The target is a MIP18 family-like domain-containing protein from Thermoanaerobacter.

Target sequence: MESEEFLDFAPIKFVGIDDKEEQNRIIDVLMSVVDPEIGIDIINLGLVYEIHKEDNKLYIIMTLTALGCPLADVLSNEVKNEVLSIGDYSEVEVKIVYSPPWDHDRLSSFARMELGL

Starting nanobody, numbered sequentially along its chain: EVQLVESGGGLVQPGGSLRLSCAASGRTSNVKMMAWYRQAPGKGRELVAGISRAGRTLYADSVKGRFTISRDNAKNTLYLQMNSLRPEDTAVYYCAALEVRPRGGNPNRVRYRDYWGQGTLVTVSS

Predicted starting complex, target first:
Amino acid sequence: MESEEFLDFAPIKFVGIDDKEEQNRIIDVLMSVVDPEIGIDIINLGLVYEIHKEDNKLYIIMTLTALGCPLADVLSNEVKNEVLSIGDYSEVEVKIVYSPPWDHDRLSSFARMELGL
Amino acid sequence: EVQLVESGGGLVQPGGSLRLSCAASGRTSNVKMMAWYRQAPGKGRELVAGISRAGRTLYADSVKGRFTISRDNAKNTLYLQMNSLRPEDTAVYYCAALEVRPRGGNPNRVRYRDYWGQGTLVTVSS
């Protein structure tokens, strides 16, 4: 978990996944998914709130910053595709929520520095 | 590959100053952030200060106003000016770099990799 010291991202609530290695594999693929308006990945932006597993199906509960409405479908498809690429899940569903509202306190140290906040 | 070599650690009295340097070499074009971390004996490693490629900085609350991070991009060298040193600043100080690369041909995908130096010891003691 050595790279996580650099990337102090906001906590994600895992439901139905207790294995830390499984949790980290999901986070790692999500860290590759960049918000195309901001240019920073969705984990460092703190957009992912919860990840639920039922059987072999995952539900990714995430939000957008105030600018992301026309890009929600693009981002959702990228998230779904990256998590499916792990190869362990039969189905991945992405749910965009706006409550609780995103807050810049959820930014990692890296993201805060990139954005000047 | 990025190699990081720290220097400038040593023994100093409380209230004194030290300047740490970190020379970066190798393939540095995708390094987006550099930082100083420290680890006191028996404790976890903690962020002290960070600096982005654009020059934006972040400091831990415990060092804000006393330490200054800076970067010379032409020399690929990171600095930490430490003033008003206290015994609780005693630690091994590590230079770190965060590389961010595009993944494949897709501009919406990235890969992260971190690099670490070997550390330099700072002891603040009367």
């Amino acid at each position: 978990m050595e790279s996580e010291e650099f990337l102090d991202f906001a906590p994600i609530k895992f439901v139905g996944i207790d294995d830390k290695e499984e949790q980290n594999r999901i986070i790692d693929v999500l860290m590759s998914v960049v918000d195309p308006e901001i240019g920073i990945d969705i984990i460092n932006l703190g957009l992912v709130y919860e990840i639920h597993k039922e059987d072999n199906k995952l539900y990714i509960i995430m939000t957008l910053t105030a600018l992301g409405c026309p890009l929600a479908d693009v981002l959702s498809n990228e998230v779904k595709n990256e998590v499916l690429s792990i190869g362990d899940y039969s189905e991945v569903e992405v749910k965009i929520v706006y409550s609780p509202p995103w807050d810049h306190d959820r930014l990692s140290s890296f993201a805060r520095m990139e954005l000047g906040l | 590959e990025v190699q990081l070599v720290e220097s400038g650690g040593g023994l100093v009295q409380p209230g004194g100053s030290l300047r740490l340097s970190c020379a970066a070499s190798g393939r540095t074009s995708n390094v987006k952030m550099m930082a100083w971390y420290r680890q006191a004996p028996g404790k976890g490693r903690e962020l002290v200060a960070g600096i982005s490629r654009a020059g934006r900085t972040l400091y831990a609350d415990s060092v804000k106003g006393r330490f200054t991070i800076s970067r010379d991009n032409a020399k690929n060298t990171l600095y930490l000016q430490m003033n008003s040193l206290r015994p609780e600043d005693t630690a091994v100080y590590y230079c770190a770099a965060l590389e961010v690369r595009p993944r494949g041909g897709n501009p919406n995908r990235v890969r992260y990799r971190d690099y670490w130096g070997q550390g330099t010891l700072v002891t603040v003691s009367s």

All structures and outcomes here are computed predictions rather than measurements, and real binding may differ.

## Positions 58, 98 and 108

What do L58→M, L98→Y and N108→I do together? The binder's L58 in CDR2 rests on target S109 and M113. In CDR3, L98 touches target F6, L7 and F110, while N108 pairs backbones with target V34.

By the model, this variant is less likely to bind, so the starting design remains the incumbent. It cannot be placed reliably on the target, leaving no contacts to explain why.

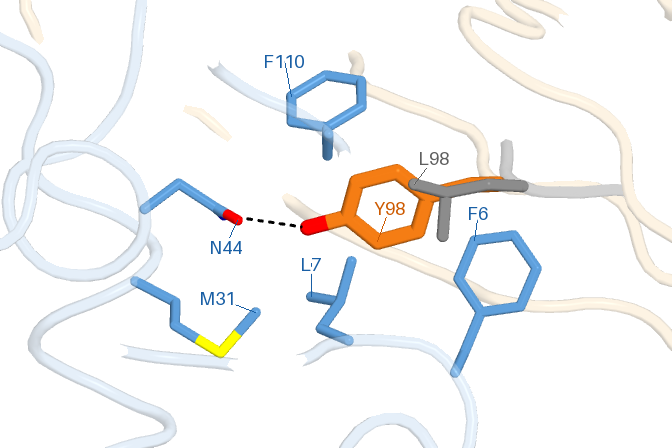
L98→Y near target F6, L7 and F110, with the old side chain gray, the new one orange and target residues blue. Each close-up shows one of several predicted models, with close polar atoms joined by dashes; only those that persist from model to model count as bonds in the text.

## Position 52

Is there room for S52→L in CDR2, where serine lies against target M113?

The model finds binding far less likely and settles on no clear pose. Since this replacement stands alone, leucine is responsible, probably because it is too bulky for the space.

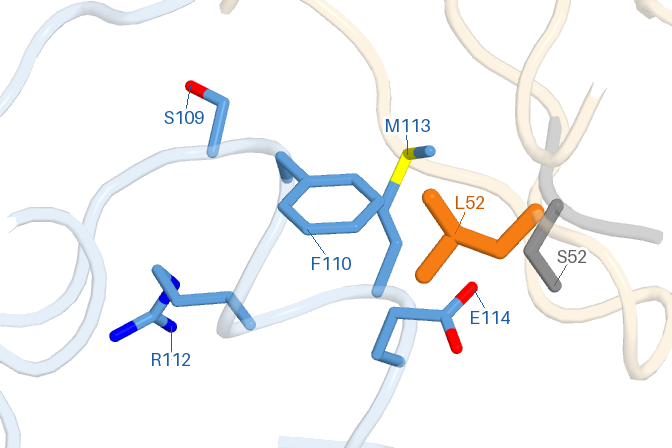
S52→L, laid onto the incumbent's pose, near target F110, M113 and E114.

## Positions 52 and 58

How about S52→M with L58→F, replacing two CDR2 residues that both touch target M113?

Predicted binding is much less likely, and the pose is uncertain. Both side chains grow, so crowding is plausible, though neither can be singled out.

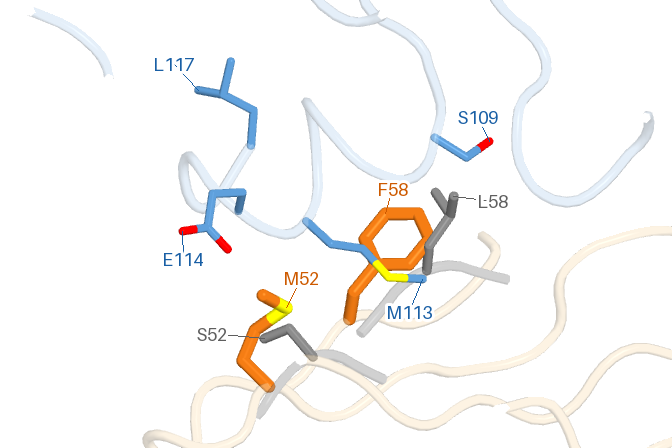
S52→M and L58→F near target S109, M113 and E114.

## Positions 58 and 112

What if L58→I, beside target S109 and M113, comes with Y112→M? That CDR3 tyrosine touches target L7, M31 and F110 and hydrogen-bonds to target D41.

The variant is far less likely to bind, according to the model, with no dependable placement. Methionine has neither ring nor hydroxyl, which may matter, but isoleucine could contribute too.

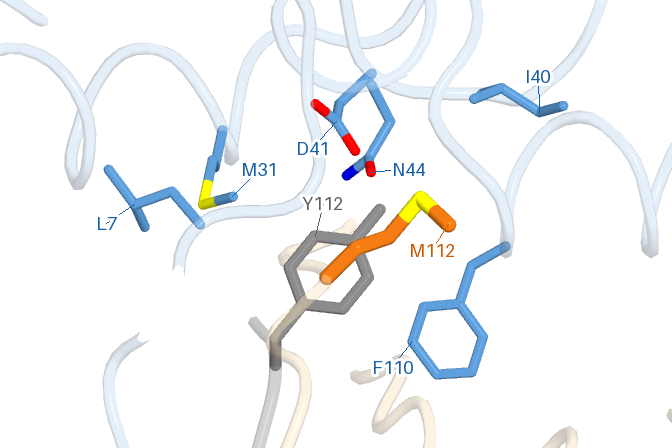
Y112→M among target L7, M31, D41 and F110.

## Positions 32 and 109

How do K32→R and R109→L fare? The CDR1 lysine only grazes target F110 and E114, while the CDR3 arginine forms salt bridges with target E78 and E82.

The model makes this variant more likely to bind, and it becomes the incumbent. R32 forms a salt bridge with target E114, and L109 lies against target V33 and E82. Arginine's reach, leucine's nonpolar contact, or both may outweigh the bridges given up.

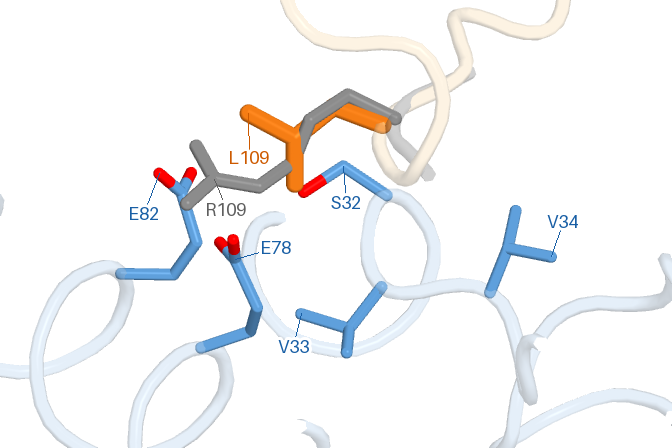
R109→L near target V33, E78 and E82.

## Position 110

What does V110→N change? This CDR3 valine touches target S32 and V34 and shares a backbone hydrogen bond with the former.

Binding becomes less likely in the prediction. N110 keeps the backbone bond and still meets target V34, but its packing against target S32 goes, as does binder R103's hydrogen bond to that serine. A nonpolar side chain seems to fit better.

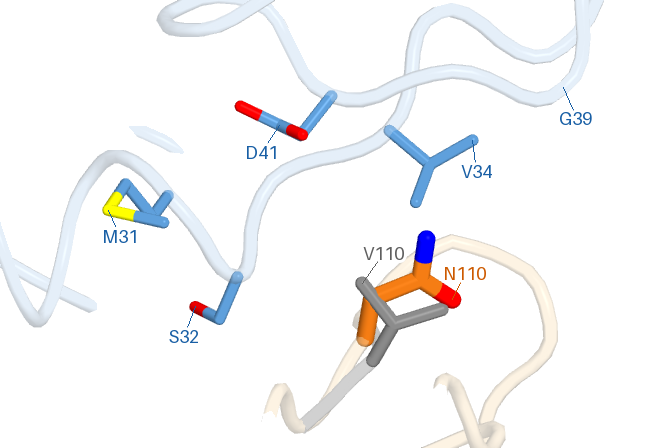
V110→N near target S32 and V34.

## Positions 35 and 103

What follows from A35→Y with R103→H? The CDR1 alanine just brushes target F6, and the CDR3 arginine hydrogen-bonds to target S32 and pairs with the charge of target E82.

This pair is less likely to bind, by the model. Y35 reaches target F6, but binder A96 loses that residue and L58 loses target S109. H103 hardly reaches target S32. Histidine may be too short, and tyrosine may displace its neighbors.

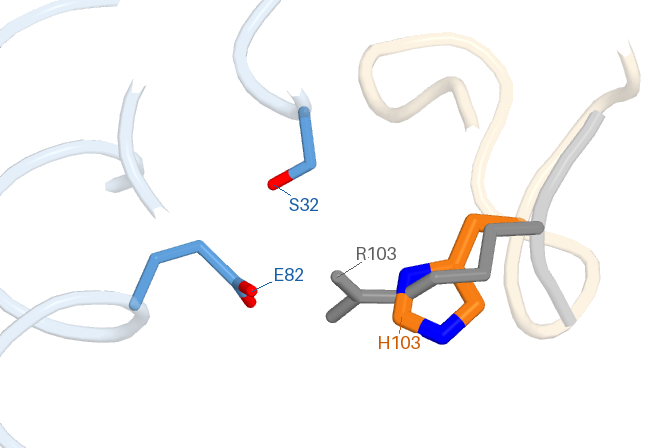
R103→H near target S32 and E82.

## Positions 32, 98 and 112

What about R32→H, L98→M and Y112→F? R32 bridges to target E114, L98 touches target F6, L7 and F110, and Y112 hydrogen-bonds to target D41.

The predicted chance of binding falls sharply, and no trustworthy pose emerges. Losing arginine's charge and tyrosine's hydroxyl could leave both target acids without partners, although the three replacements cannot be separated.

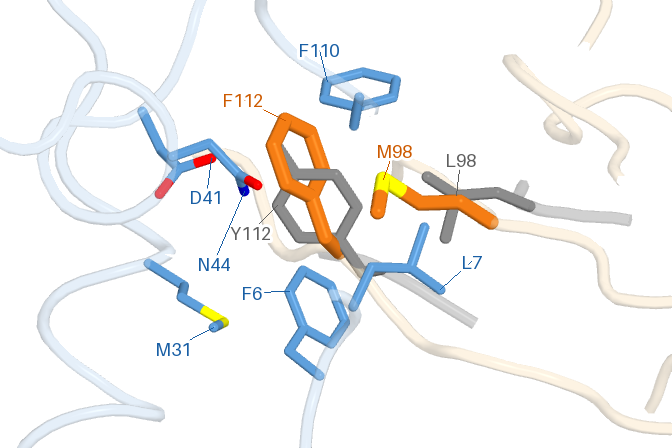
Y112→F and L98→M near target F6, L7, D41 and F110.

## Positions 56 and 112

How does R56→S combine with Y112→L? The CDR2 arginine bonds to the backbone of target E114 and touches target G116, while the tyrosine meets target M31, D41 and F110.

The model rates binding far less likely and cannot position the nanobody with confidence. Losing tyrosine's ring and hydrogen bond is a reasonable suspect, but the short serine may share the blame.

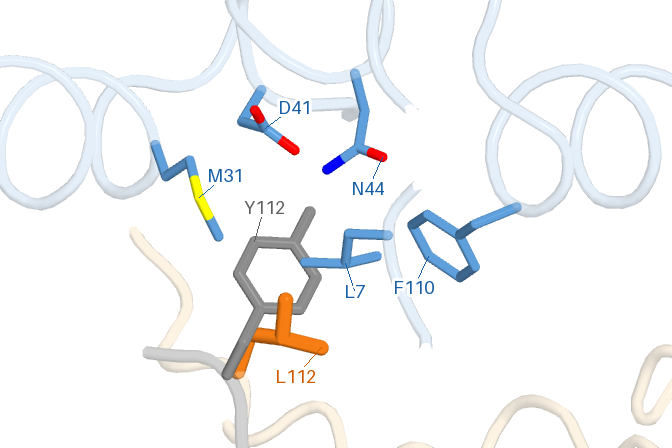
Y112→L, overlaid on the incumbent's pose, near target M31, D41 and F110.

## Positions 33 and 56

What happens with M33→L and R56→N? The CDR1 methionine sits against target F6, F110 and M113, and the arginine bonds to target E114's backbone.

The variant is more likely to bind, by the model, and both replacements carry forward. L33 keeps the same partners. N56 bonds to target M113's backbone and touches target M113 and G116, while binder V100 loses target F110. A compact amide may suit this stretch of backbone, though leucine could also supply the gain.

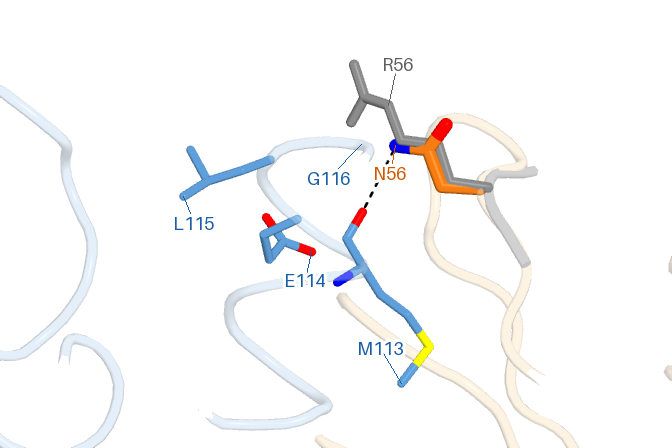
R56→N near target M113, E114 and G116.

## Positions 108 and 109

What do N108→M and L109→R do in CDR3? N108 pairs backbones with target V34 and touches target E78, and L109 rests on target V33 and E82.

They make predicted binding less likely. M108 adds contacts with target P36, V74 and L75. R109 forms a salt bridge with target E82 but leaves target V33, and binder R103 loses its bond to target S32. Those losses may outweigh the extra packing.

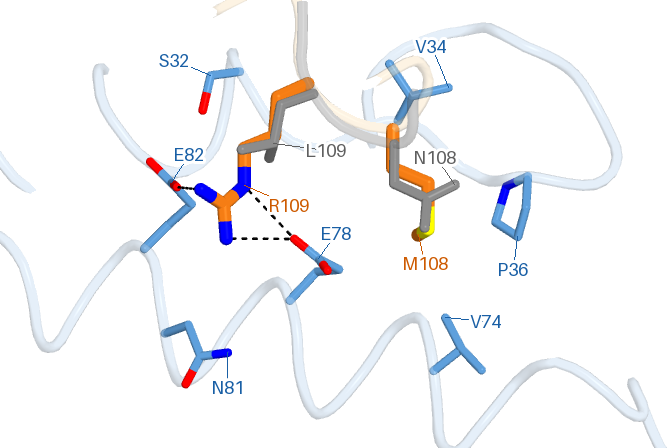
N108→M and L109→R near target V34, P36, V74, E78 and E82.

## Positions 58 and 108

How do L58→M and N108→I behave with L98 intact? L58 touches target S109 and M113, and N108 meets target V34 and E78.

Binding is far less likely than for the incumbent, says the model, and the pose is unresolved. Branched isoleucine might disturb the backbone pairing, but neither replacement is tested alone.

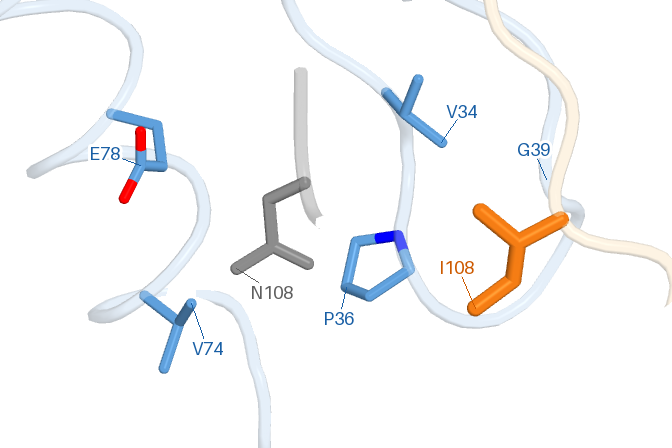
N108→I, placed on the incumbent's pose, near target V34, P36 and E78.

## Position 58

What does L58→R do where leucine leans on target S109 and M113?

It makes binding more likely in the model, giving a new incumbent. R58 still touches target M113 and hydrogen-bonds to target S109 and the backbone of target E5. Binder R32 also settles against target F110 and E114, and A35 against target F6. Arginine's stem probably preserves packing while its tip reaches polar partners.

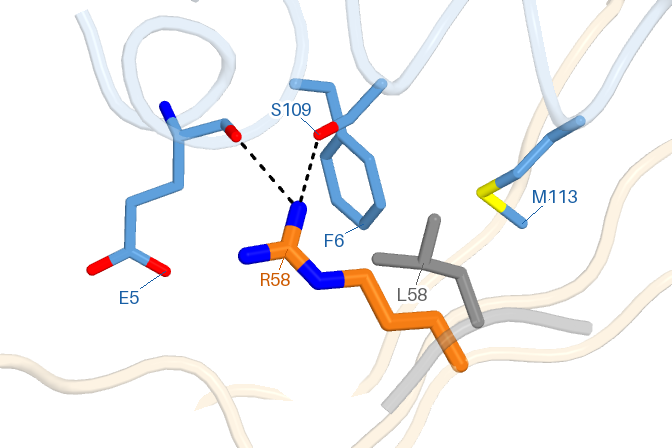
L58→R near target E5, S109 and M113.

## Positions 58 and 106

What about R58→T with N106→P? R58 hydrogen-bonds to target E5 and S109, and N106 in CDR3 to target E78.

The modelled likelihood of binding drops steeply. T58 retains only target M113, P106 has no lasting contact, and framework residues Y37 and W116 lose target E2. The missing hydrogen bonds are a likely cause, and proline may also constrain the loop.

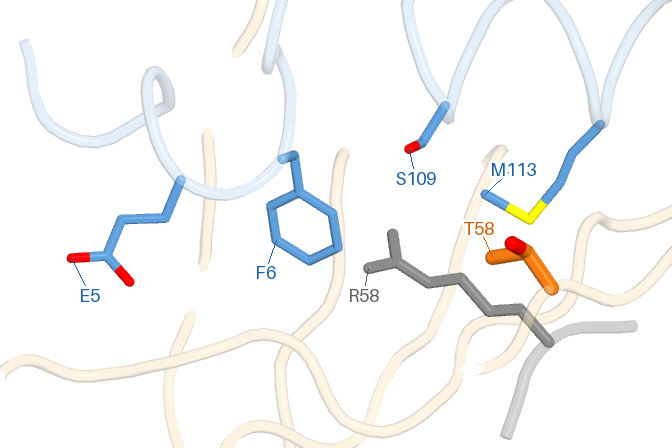
R58→T near target E5, S109 and M113.

## Positions 109 and 110

How do L109→R and V110→L play out? L109 touches target V33 and E82, while V110 pairs backbones with target S32 and touches target V34.

By the model, the result is much less likely to bind. R109 bridges to target E82, but L110 keeps only target V34, and contacts shift elsewhere, bringing binder R58 near the like charge of target R112. The lost backbone bond may loosen CDR3's hold.

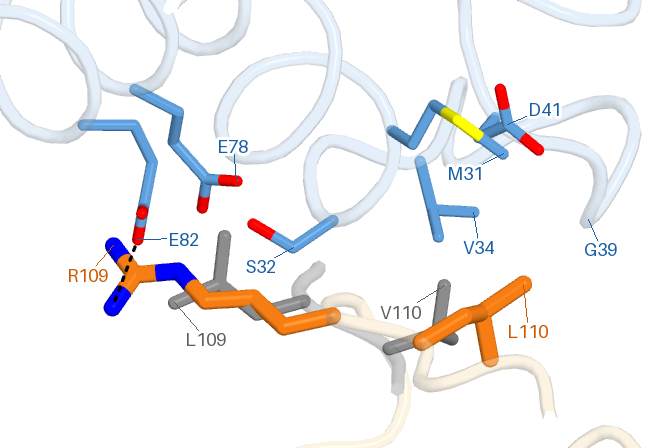
V110→L and L109→R near target S32, V34 and E82.

## Positions 33, 58 and 104

What comes of L33→V, R58→L and G104→D? L33 touches target F6 and M113, R58 bonds to target E5 and S109, and G104 in CDR3 has no consistent partner.

This variant is predicted to be more likely to bind and takes over as incumbent. Binder V33 meets target F6, F110, M113 and E114, L58 touches target R112 and M113, and D104 stays unengaged. Framework Y37 and R45 gain a hydrogen bond and a salt bridge, respectively, with target E5. Valine may allow closer seating, but its effect is not isolated.

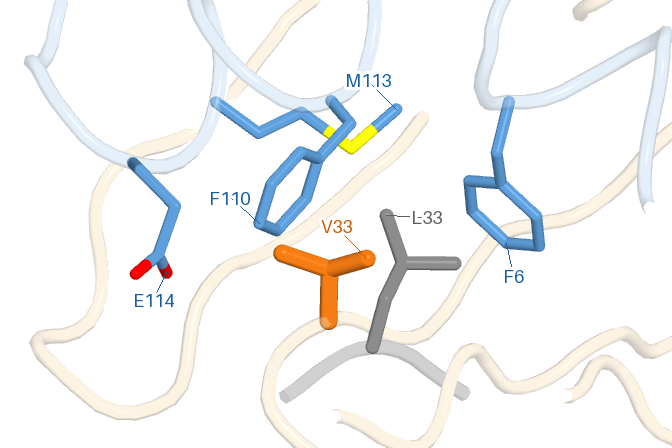
L33→V among target F6, F110, M113 and E114.

## Positions 31, 57 and 104

Do V31→I, T57→P and D104→G matter, when none of these CDR residues steadily touches the target?

They do: the model finds binding less likely. The new residues also lack stable contacts, but binder L47 loses target M113, and N56 and D114 lose hydrogen bonds to target E114 and S3. Other contacts appear, so the cause is unclear, though altered loop shape is possible.

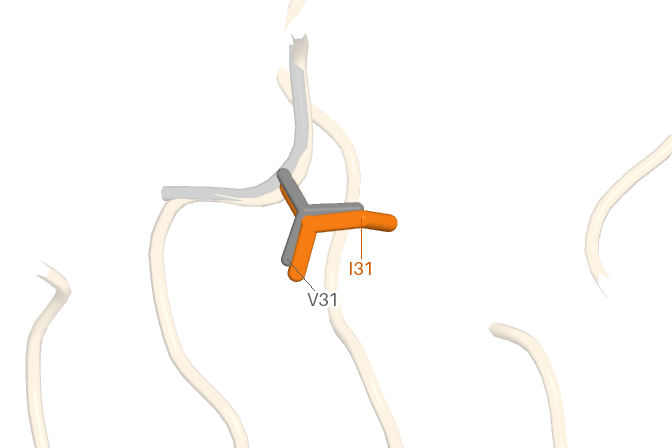
V31→I, with no target residue close enough to draw.

## Positions 98 and 112

What is the effect of L98→N with Y112→W? The leucine touches target F6 and F110, and the tyrosine meets target L7, M31 and F110 while bonding to target D41.

Binding is far less likely, by the model. N98 keeps leucine's partners, while W112 bonds to target M31's backbone instead of target D41. Binder Y37 and R45 lose their bonds to target E5. A polar amide between aromatic rings and the missing hydroxyl could both be costly.

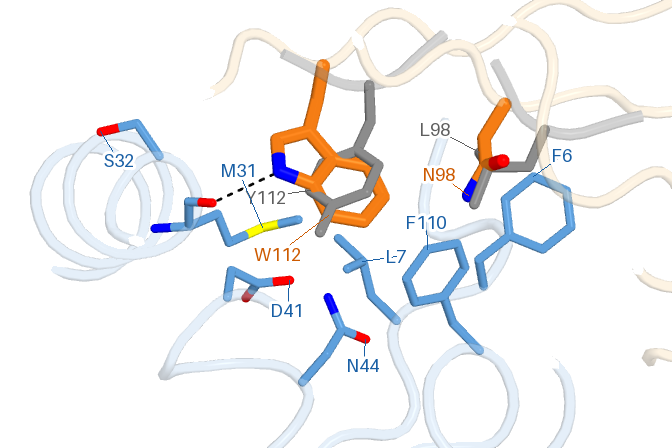
Y112→W and L98→N near target F6, M31, D41 and F110.

## What the target favors

The best design carries K32→R, M33→V, R56→N, G104→D and R109→L. The model places it confidently and finds it far more likely to bind than the start.

Final sequence: EVQLVESGGGLVQPGGSLRLSCAASGRTSNVRVMAWYRQAPGKGRELVAGISRAGNTLYADSVKGRFTISRDNAKNTLYLQMNSLRPEDTAVYYCAALEVRPRDGNPNLVRYRDYWGQGTLVTVSS

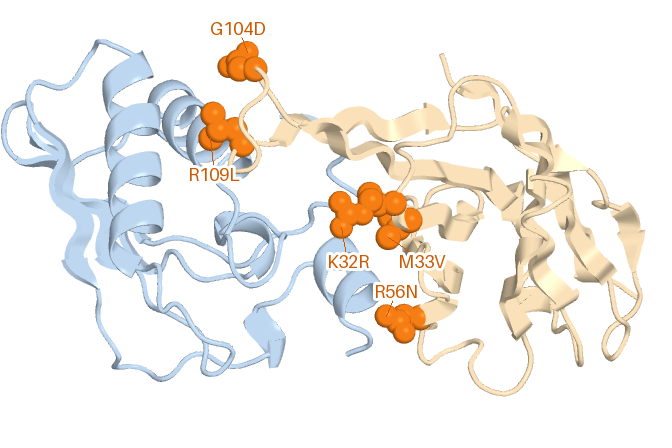
The final complex, with the target pale blue, the binder pale orange and side chains that differ from the start as orange spheres.

The predictions favor nonpolar binder residues, V33 and L98, against the target's F6, F110 and M113 patch. Around it, they favor R32 facing target E114, N56 bonding to the neighboring backbone, and framework Y37 and R45 holding target E5. Binder position 58 accepts leucine or arginine, depending on context.

Along CDR3, the favored design pairs the backbones of N108 and V110 with target V34 and S32, sets L109 against target V33, and extends R103 to target S32 and E82. Y112 supplies both an aromatic surface and a hydroxyl for target D41.

The predictions argue against bulk at binder position 52 and asparagine at 110, each tested alone. They also disfavor replacing L98, N108 or Y112 and adding proline at 57 or 106, though that evidence comes only from combined replacements.